Sequence variants of a minibinder against a DUF2203 family protein

The site on this DUF2203 family protein from Paenibacillaceae poses a problem of mixed chemistry. Helices lie beside a strand, and nonpolar side chains sit among acidic and basic ones, so a binder has to cover greasy surface while accommodating charges that are costly to take out of water.

Target sequence: MMNKRYTLEEANELLPTIKQELRQLQRMAEELEDHYTAYRKVKVIYQDGQGDALFEMESRLDFMQMELNLYIENFSRKGVLIKMIHPGLVDFPAILDGEEVLLCWQEGEPHITHYHSWTEGFMGRKPHPEA

Starting minibinder, 75 residues: MTMAEKLDYVVEKIKDKDPRYKADDRVPAVVFVDIDGEIYVMEIEIPEELAEEFKEELSKELGISPINIIVKKIF

Modelled complex:
């Protein structure tokens, strides 16, 4: 699973699933961030003597973090690399002309058309010759 | 260049400058970054003991206050 290499066709066939799972991950991340923001405001106001309210908020944050981890694991099981959750930047390990590359997809693109080397990152991405 | 592309570049730049980030004891973490009211969310793998230093380095590279960056480890 961690050594999976994708052809451009295989990656594009998987992309609808990736889009769906990414949207779920994004919703969890937004909820988690909203709760962290609320928690920080409450923590600043309350002294340590307000332990029950803070404990409940901290427990909820821990649970949400565990759920986020499960959503992230779905990508790892497929060998798919998340570079950015929001906005979405996703890489698929591949081989092009005998070299290891990453097929890359940016949220909003209808399909995968670009790749980059492991060292150049998203900024150095180039059109895929089969796209 | 989109902000997402800049963030990816900056994160990789930080990790490349300091070999401690390549240690075998890396753990996954989620990073929330608030830039001008827009929230960006990244998943990274770094040694847990470098989390605060990473936050400070990211703050410097982006020119934003560390209060706008949250790094939370994933177990």
């Amino acid at each position: 699973m961690m050594n999976k290499r994708y052809t451009l066709e295989e990656a594009n066939e998987l992309l609808p699933t990736i889009k769906q799972e990414l949207r779920q991950l994004q919703r969890m991340a937004e909820e988690l961030e909203d709760h962290y923001t609320a928690y920080r405001k409450v923590k600043v106001i309350y002294q340590d003597g307000q332990g029950d309210a803070l404990f409940e908020m901290e427990s909820r944050l821990d649970f949400m973090q565990m759920e986020l981890n499960l959503y992230i694991e779905n990508f790892s099981r497929k060998g798919v690399l998340i570079k950015m959750i929001h906005p979405g930047l996703v890489d698929f390990p591949a081989i092009l002309d005998g070299e290891e590359v990453l097929l890359c997809w940016q949220e909003g693109e209808p399909h995968i058309t670009h790749y980059h080397s492991w060292t150049e990152g998203f900024m150095g991405r180039k059109p895929h010759p089969e796209a | 260049m989109t902000m997402a592309e800049k963030l990816d570049y900056v994160v990789e730049k930080i990790k490349d400058k300091d070999p401690r980030y390549k240690a075998d004891d890396r753990v996954p973490a989620v990073v929330f970054v608030d830039i001008d009211g827009e929230i960006y969310v990244m998943e990274i793998e770094i040694p847990e003991e470098l989390a605060e230093e990473f936050k400070e380095e990211l703050s410097k590279e982006l020119g934003i206050s560390p209060i706008n960056i949250i790094v939370k480890k994933i177990f």

All structures and effects of mutations described here are inferred from computer predictions, not measured. Each variant is made from the parent sequence, meaning the best design up to that point, and is compared with it. Mutated residues always belong to the binder.

Tyr40 to Asn changes a residue in the binder's second strand that rests against target Pro87. The variant underperforms in silico and is dropped. No reliable bound arrangement is predicted, possibly because a small amide cannot replace the broad face that an aromatic ring offers proline.

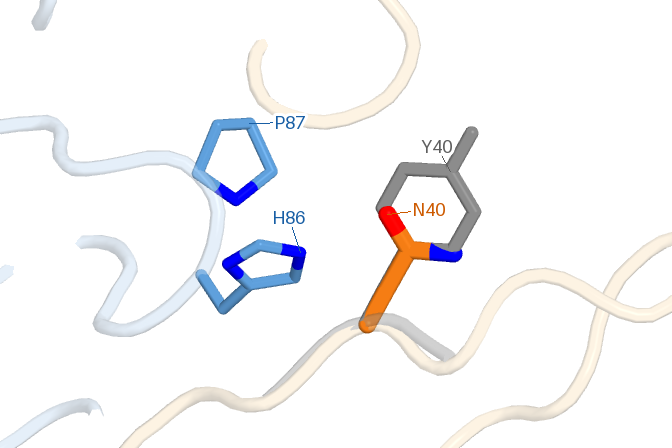
Tyr40 to Asn, overlaid on the parent's pose, with the old side chain gray, the new one orange and target His86 and Pro87 blue. Dashes in these pictures mark polar contacts in a single prediction; the description keeps to bonds found in a majority of the models.

Met42 to Leu, on the same strand, alters a contact with target Met84. This variant comes out ahead in the prediction and becomes the parent sequence. Leu42 keeps the contact, and binder Glu5 gains a hydrogen bond to target Gln106. Leucine is less flexible than methionine, which may help in this particular background.

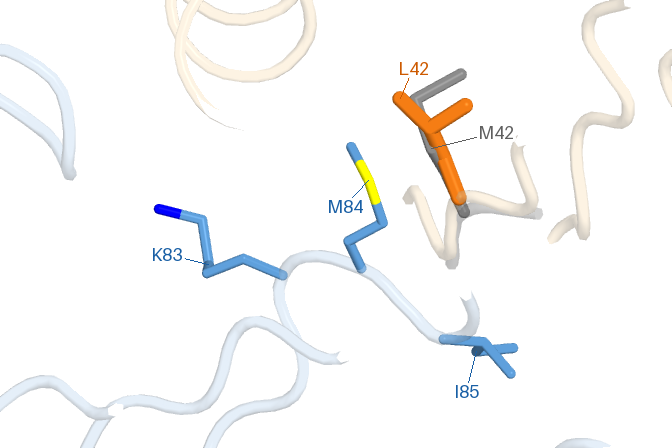
Met42 to Leu beside target Lys83, Met84 and Ile85.

Val30 to Met, Leu42 to Ala and Lys72 to Ser are made together, one in each strand. In the parent, Val30 touches target Leu68, Leu42 touches target Met84, and Lys72 lies against target Tyr36 and Gln65, hydrogen bonding to the latter. The combination falls far behind in the prediction and is discarded. Its placement on the target is uncertain. Shortening two contacting side chains may remove needed surface, but no single mutation can be blamed.

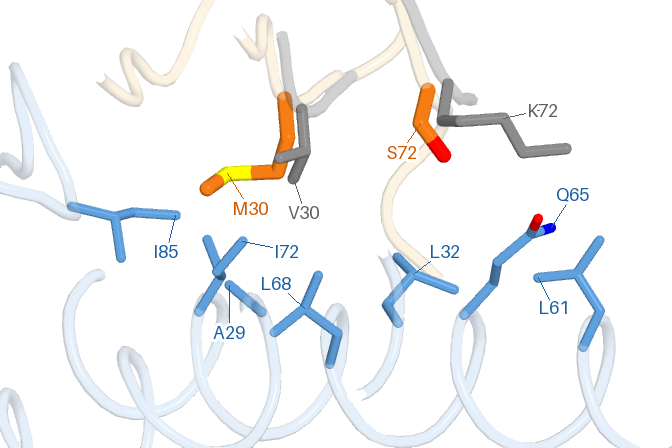
Lys72 to Ser and Val30 to Met, overlaid on the parent's pose, with target residues including Gln65 and Leu68.

Another variant combines Leu7 to Val, Glu43 to Trp and Phe75 to Tyr. Leu7, in the first helix, meets target Met84; Glu43, in the second strand, meets target Ile72 and Ile85; and the terminal Phe75 grazes target Asn69. It underperforms by a wide margin in silico and is not kept. The model finds no dependable docking. Tryptophan may be too bulky here, though its effect is not isolated.

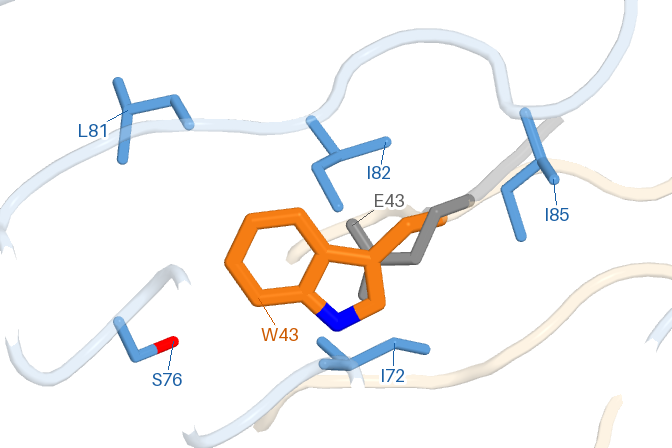
Glu43 to Trp among target Ile72, Ser76, Leu81, Ile82 and Ile85.

Leu42 to Gln puts an amide where leucine contacts target Met84. The prediction places it far behind, so leucine stays. No convincing complex emerges, and since the two side chains are similar in size, polarity against the nonpolar methionine is the likely cause.

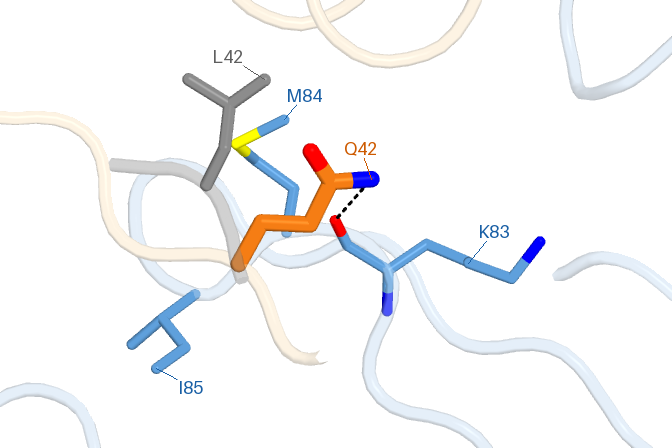
Leu42 to Gln beside target Lys83, Met84 and Ile85.

Ile67 to Asp affects a loop residue with no consistent target contact. It outperforms the parent sequence in silico and is carried forward. Asp67 also lacks a steady partner in this model, while elsewhere binder Glu12 gains a salt bridge to target Lys83. The local contacts do not explain the gain.

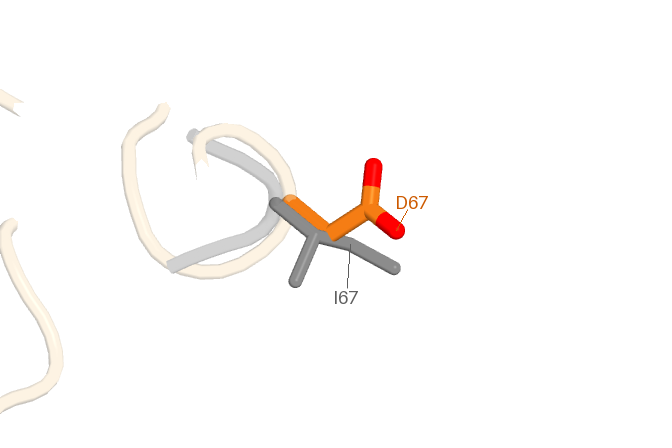
Ile67 to Asp, with no target residue near enough to draw.

Asp8 to Leu, in the first helix, replaces a side chain that forms a salt bridge with target Lys83 and a hydrogen bond to the backbone of target Phe122. The variant comes out ahead in the prediction and is adopted. Leu8 lies against target Lys83 and Met84, and binder Glu5 now meets target Phe122. The binder also gives up the contacts of Ala4, Glu5 and Glu12 with target Met84, Gln106 and Lys83, respectively. Covering methionine and the hydrocarbon stem of lysine appears to be worth more here than polar bonds that compete with water.

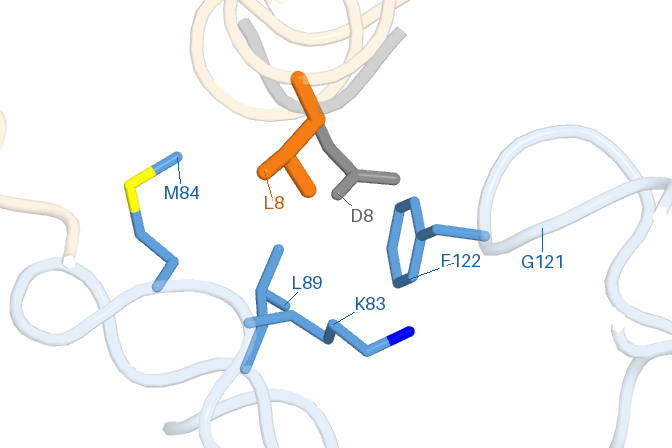
Asp8 to Leu among target Lys83, Met84, Leu89, Gly121 and Phe122.

Phe75 to Ile changes the binder's terminal residue, which only brushes target Asn69. In silico it underperforms heavily, and phenylalanine is retained. Ile75 makes the same faint contact, but binder Glu43 leaves target Ile72, and binder Lys72 and Lys73 lose hydrogen bonds to target Gln65. The cost may therefore be indirect, through a shift of the neighboring chain.

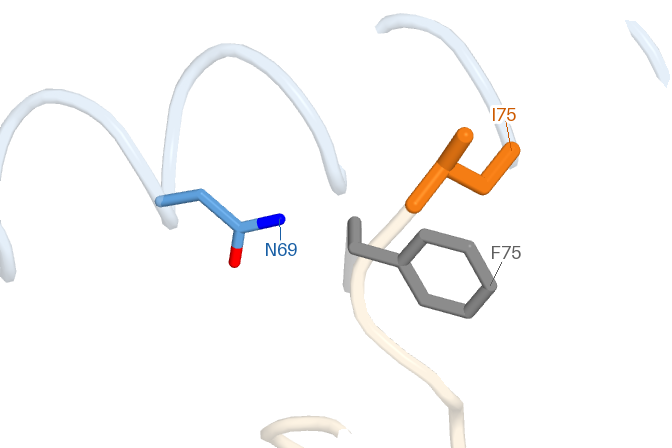
Phe75 to Ile near target Asn69.

Asp34 to Arg, in the first strand, is combined with Ile39 to Leu and Glu43 to Ile in the second. Asp34 has no regular partner, Ile39 skims target Glu33 and His86, and Glu43 touches target Ile72. The set outperforms the parent sequence in silico, and all three mutations are kept. Arg34 forms salt bridges with target Glu33 and Asp34. Leu39 rests on target Glu30 and Glu33 and makes a backbone hydrogen bond to target His86. Ile43 nestles among target Ile72, Ile82 and Ile85 and pairs its backbone with that of target Lys83.

Elsewhere, binder Ala4, Leu8 and Val41 gain contacts with target Met84, Phe122 and Ala29, respectively, while binder Leu7 leaves Met84 and the hydrogen bonds to target Gln65 disappear. Complementary charge and better nonpolar burial are both plausible contributors, but their shares cannot be separated.

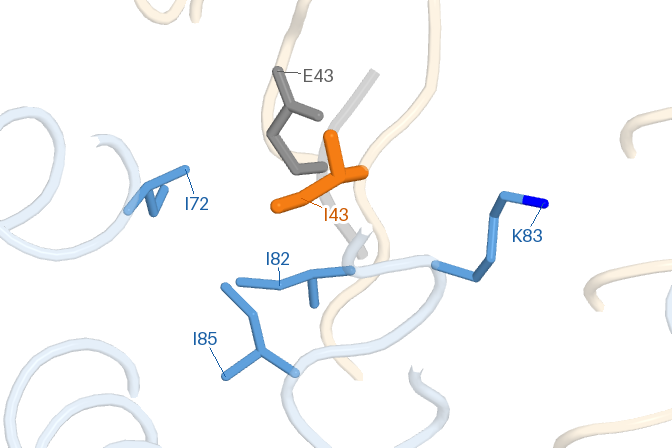
Glu43 to Ile among target Ile72, Ile82, Lys83 and Ile85.

Pro66 to Ile alters a loop residue in glancing contact with target Arg40. The prediction is essentially unchanged, and proline stays. Isoleucine makes equally little contact, which suggests that this side chain is peripheral.

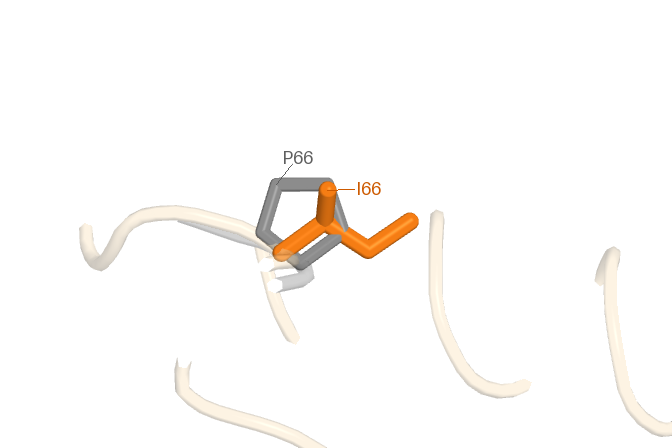
Pro66 to Ile, with no target residue close enough to show.

Asn68 to Gln lengthens another loop residue that just reaches target Arg40. It comes out level with the parent sequence and is not adopted. Gln68 has no steady partner, so the original contact probably contributes little.

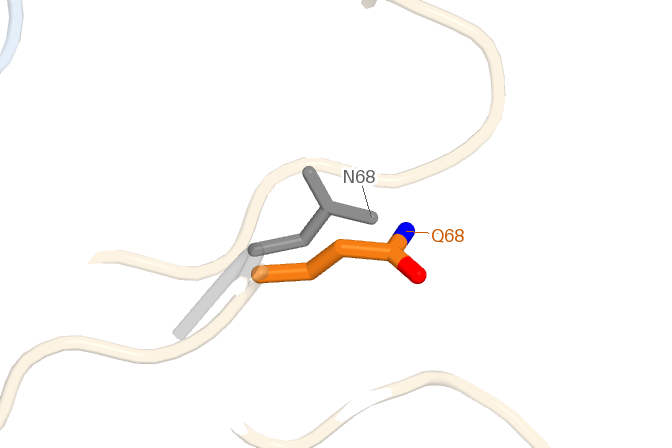
Asn68 to Gln, with no target residue within drawing range.

Leu42 to Met restores the starting residue opposite target Met84. The two designs are about even in silico, and leucine remains. Methionine makes the same contact, so leucine's earlier advantage seems to depend on the surrounding sequence.

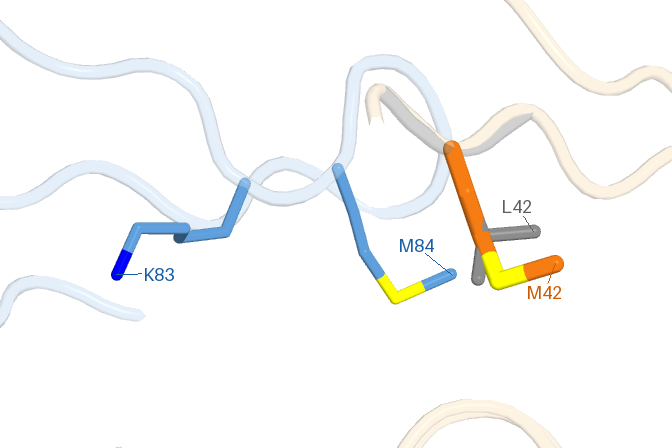
Leu42 to Met beside target Lys83 and Met84.

Ile43 to Val trims the side chain lying among target Ile72, Ile82 and Ile85. The variant roughly ties in the prediction, leaving the parent sequence in place. Valine no longer reaches Ile72 but keeps the other contacts and the backbone bond to target Lys83, which apparently suffice.

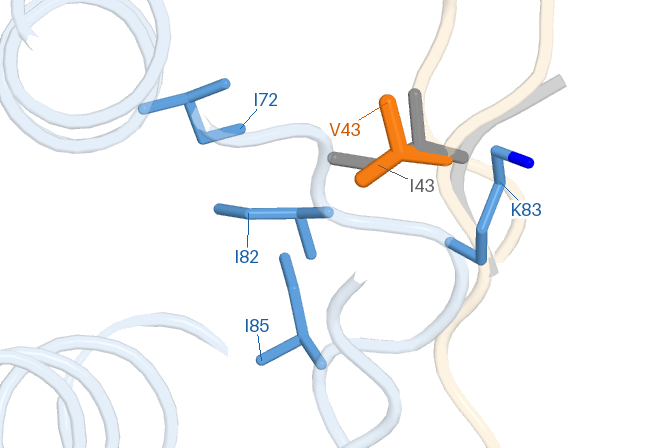
Ile43 to Val among target Ile72, Ile82, Lys83 and Ile85.

Leu42 to Val sets a smaller, branched side chain against target Met84. It performs on a par with the parent in silico and is not carried forward. The contact persists, suggesting that nonpolar character matters more here than exact shape.

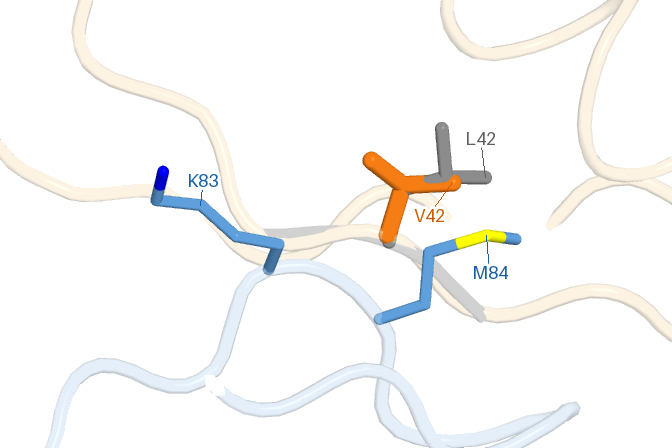
Leu42 to Val beside target Lys83 and Met84.

Asp67 to Gly removes the side chain of a loop residue whose backbone, in the current parent, hydrogen bonds to target Arg40. The prediction shows no clear difference, and aspartate stays. Glycine keeps the bond, so the earlier gain here may owe more to removing isoleucine than to adding a charge.

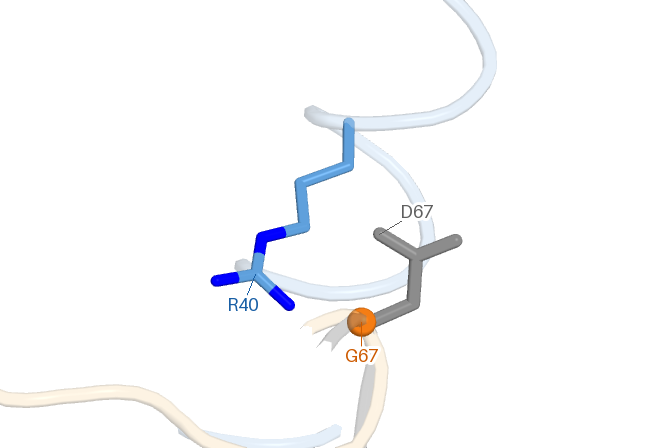
Asp67 to Gly near target Arg40.

Phe32 to Asn, Leu39 to His and Ile69 to Leu span the three strands. Phe32 covers target Ala29, Leu32 and Glu33; Leu39 contacts target Glu30, Glu33 and His86; and the Ile69 backbone bonds to target Arg40. The variant comes out far behind in the prediction and is dropped. Asn32 and Leu69 have no lasting contacts, and His39 keeps only Glu33. Binder Arg34 and Val41 also lose target Asp34 and Ala29, respectively. Loss of nonpolar cover on the target helix is a likely factor, although the mutations are not tested separately.

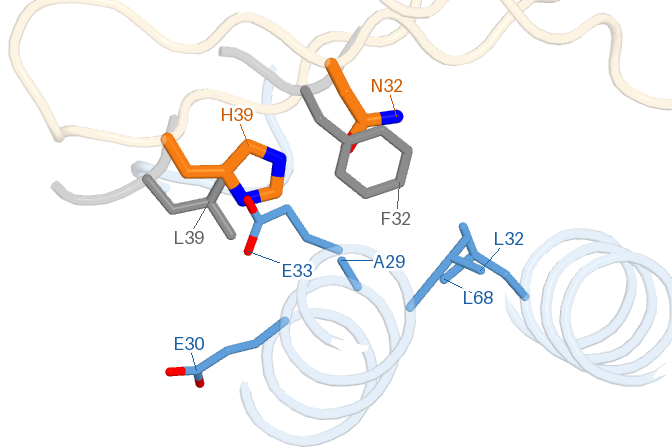
Leu39 to His and Phe32 to Asn with target Ala29, Glu30, Leu32, Glu33 and Leu68.

Phe32 to Tyr, Leu42 to Tyr and Ile70 to Arg change the ring over target Ala29, Leu32 and Glu33, the contact with target Met84, and a third-strand contact with target Tyr36. Together they underperform in silico and are not kept. Tyr32 loses Ala29 but hydrogen bonds to target Gln65, Tyr42 still meets Met84, and Arg70 keeps Tyr36 while adding a salt bridge to Glu33. Binder Arg34 and Lys72 lose target Asp34 and Tyr36, respectively. The new polar bonds may not repay the contacts that are lost.

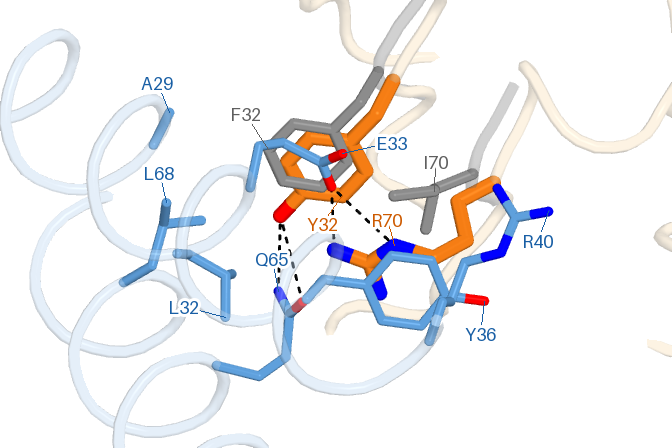
Phe32 to Tyr and Ile70 to Arg with target residues including Ala29, Glu33, Tyr36 and Gln65.

Met1 to Val changes the binder's first residue, which lightly touches target Met123. The outcome in silico is about the same, and methionine stays. Valine makes no regular contact, so this one appears dispensable.

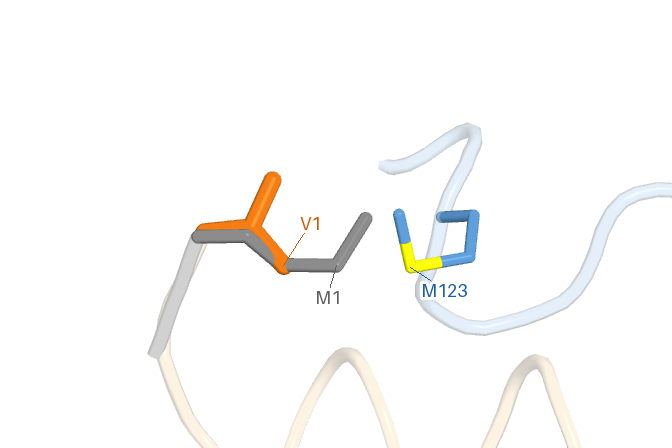
Met1 to Val near target Met123.

The best design overall carries Asp8 to Leu, Asp34 to Arg, Ile39 to Leu, Met42 to Leu, Glu43 to Ile and Ile67 to Asp. It comes out far ahead of the start in the prediction, with a confidently modelled interface.

Final sequence: MTMAEKLLYVVEKIKDKDPRYKADDRVPAVVFVRIDGELYVLIIEIPEELAEEFKEELSKELGISPDNIIVKKIF

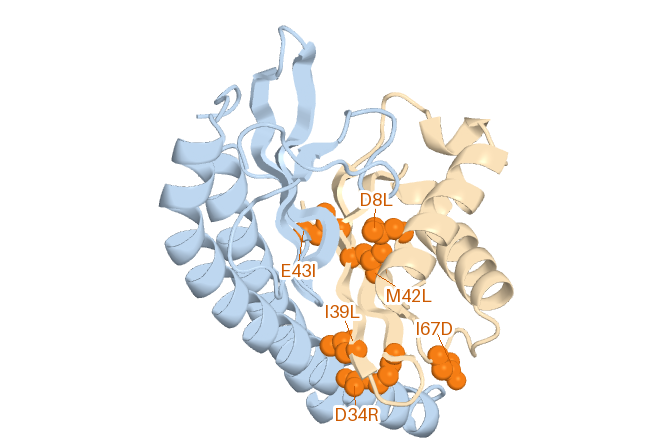
The final complex, with the target pale blue, the binder pale orange and side chains that differ from the start as orange spheres.

The predictions favor a binder whose second strand pairs with the target's backbone, through Val41 to target Ile85 and His86 and through residue 43 to target Lys83. Along that strand they favor tyrosine at 40 against target Pro87, a medium nonpolar side chain at 42 against target Met84, and isoleucine or valine at 43. Leucine is preferred to aspartate at binder position 8, where it covers target Met84 and Phe122.

Against the target's helices, the favored design uses Phe32, Leu39 and Ile70 for nonpolar contact, Arg34 opposite the acidic target Glu33 and Asp34, and backbone bonds to target Arg40, although the evidence for those side chains comes from combined mutations. Binder positions 1, 66 and 68 tolerate the substitutions tried, and 67 accepts aspartate or glycine. The predictions disfavor asparagine at 40, glutamine at 42, combinations that shrink several contacting side chains or make them polar, and isoleucine in place of Phe75, despite how little that residue touches the target.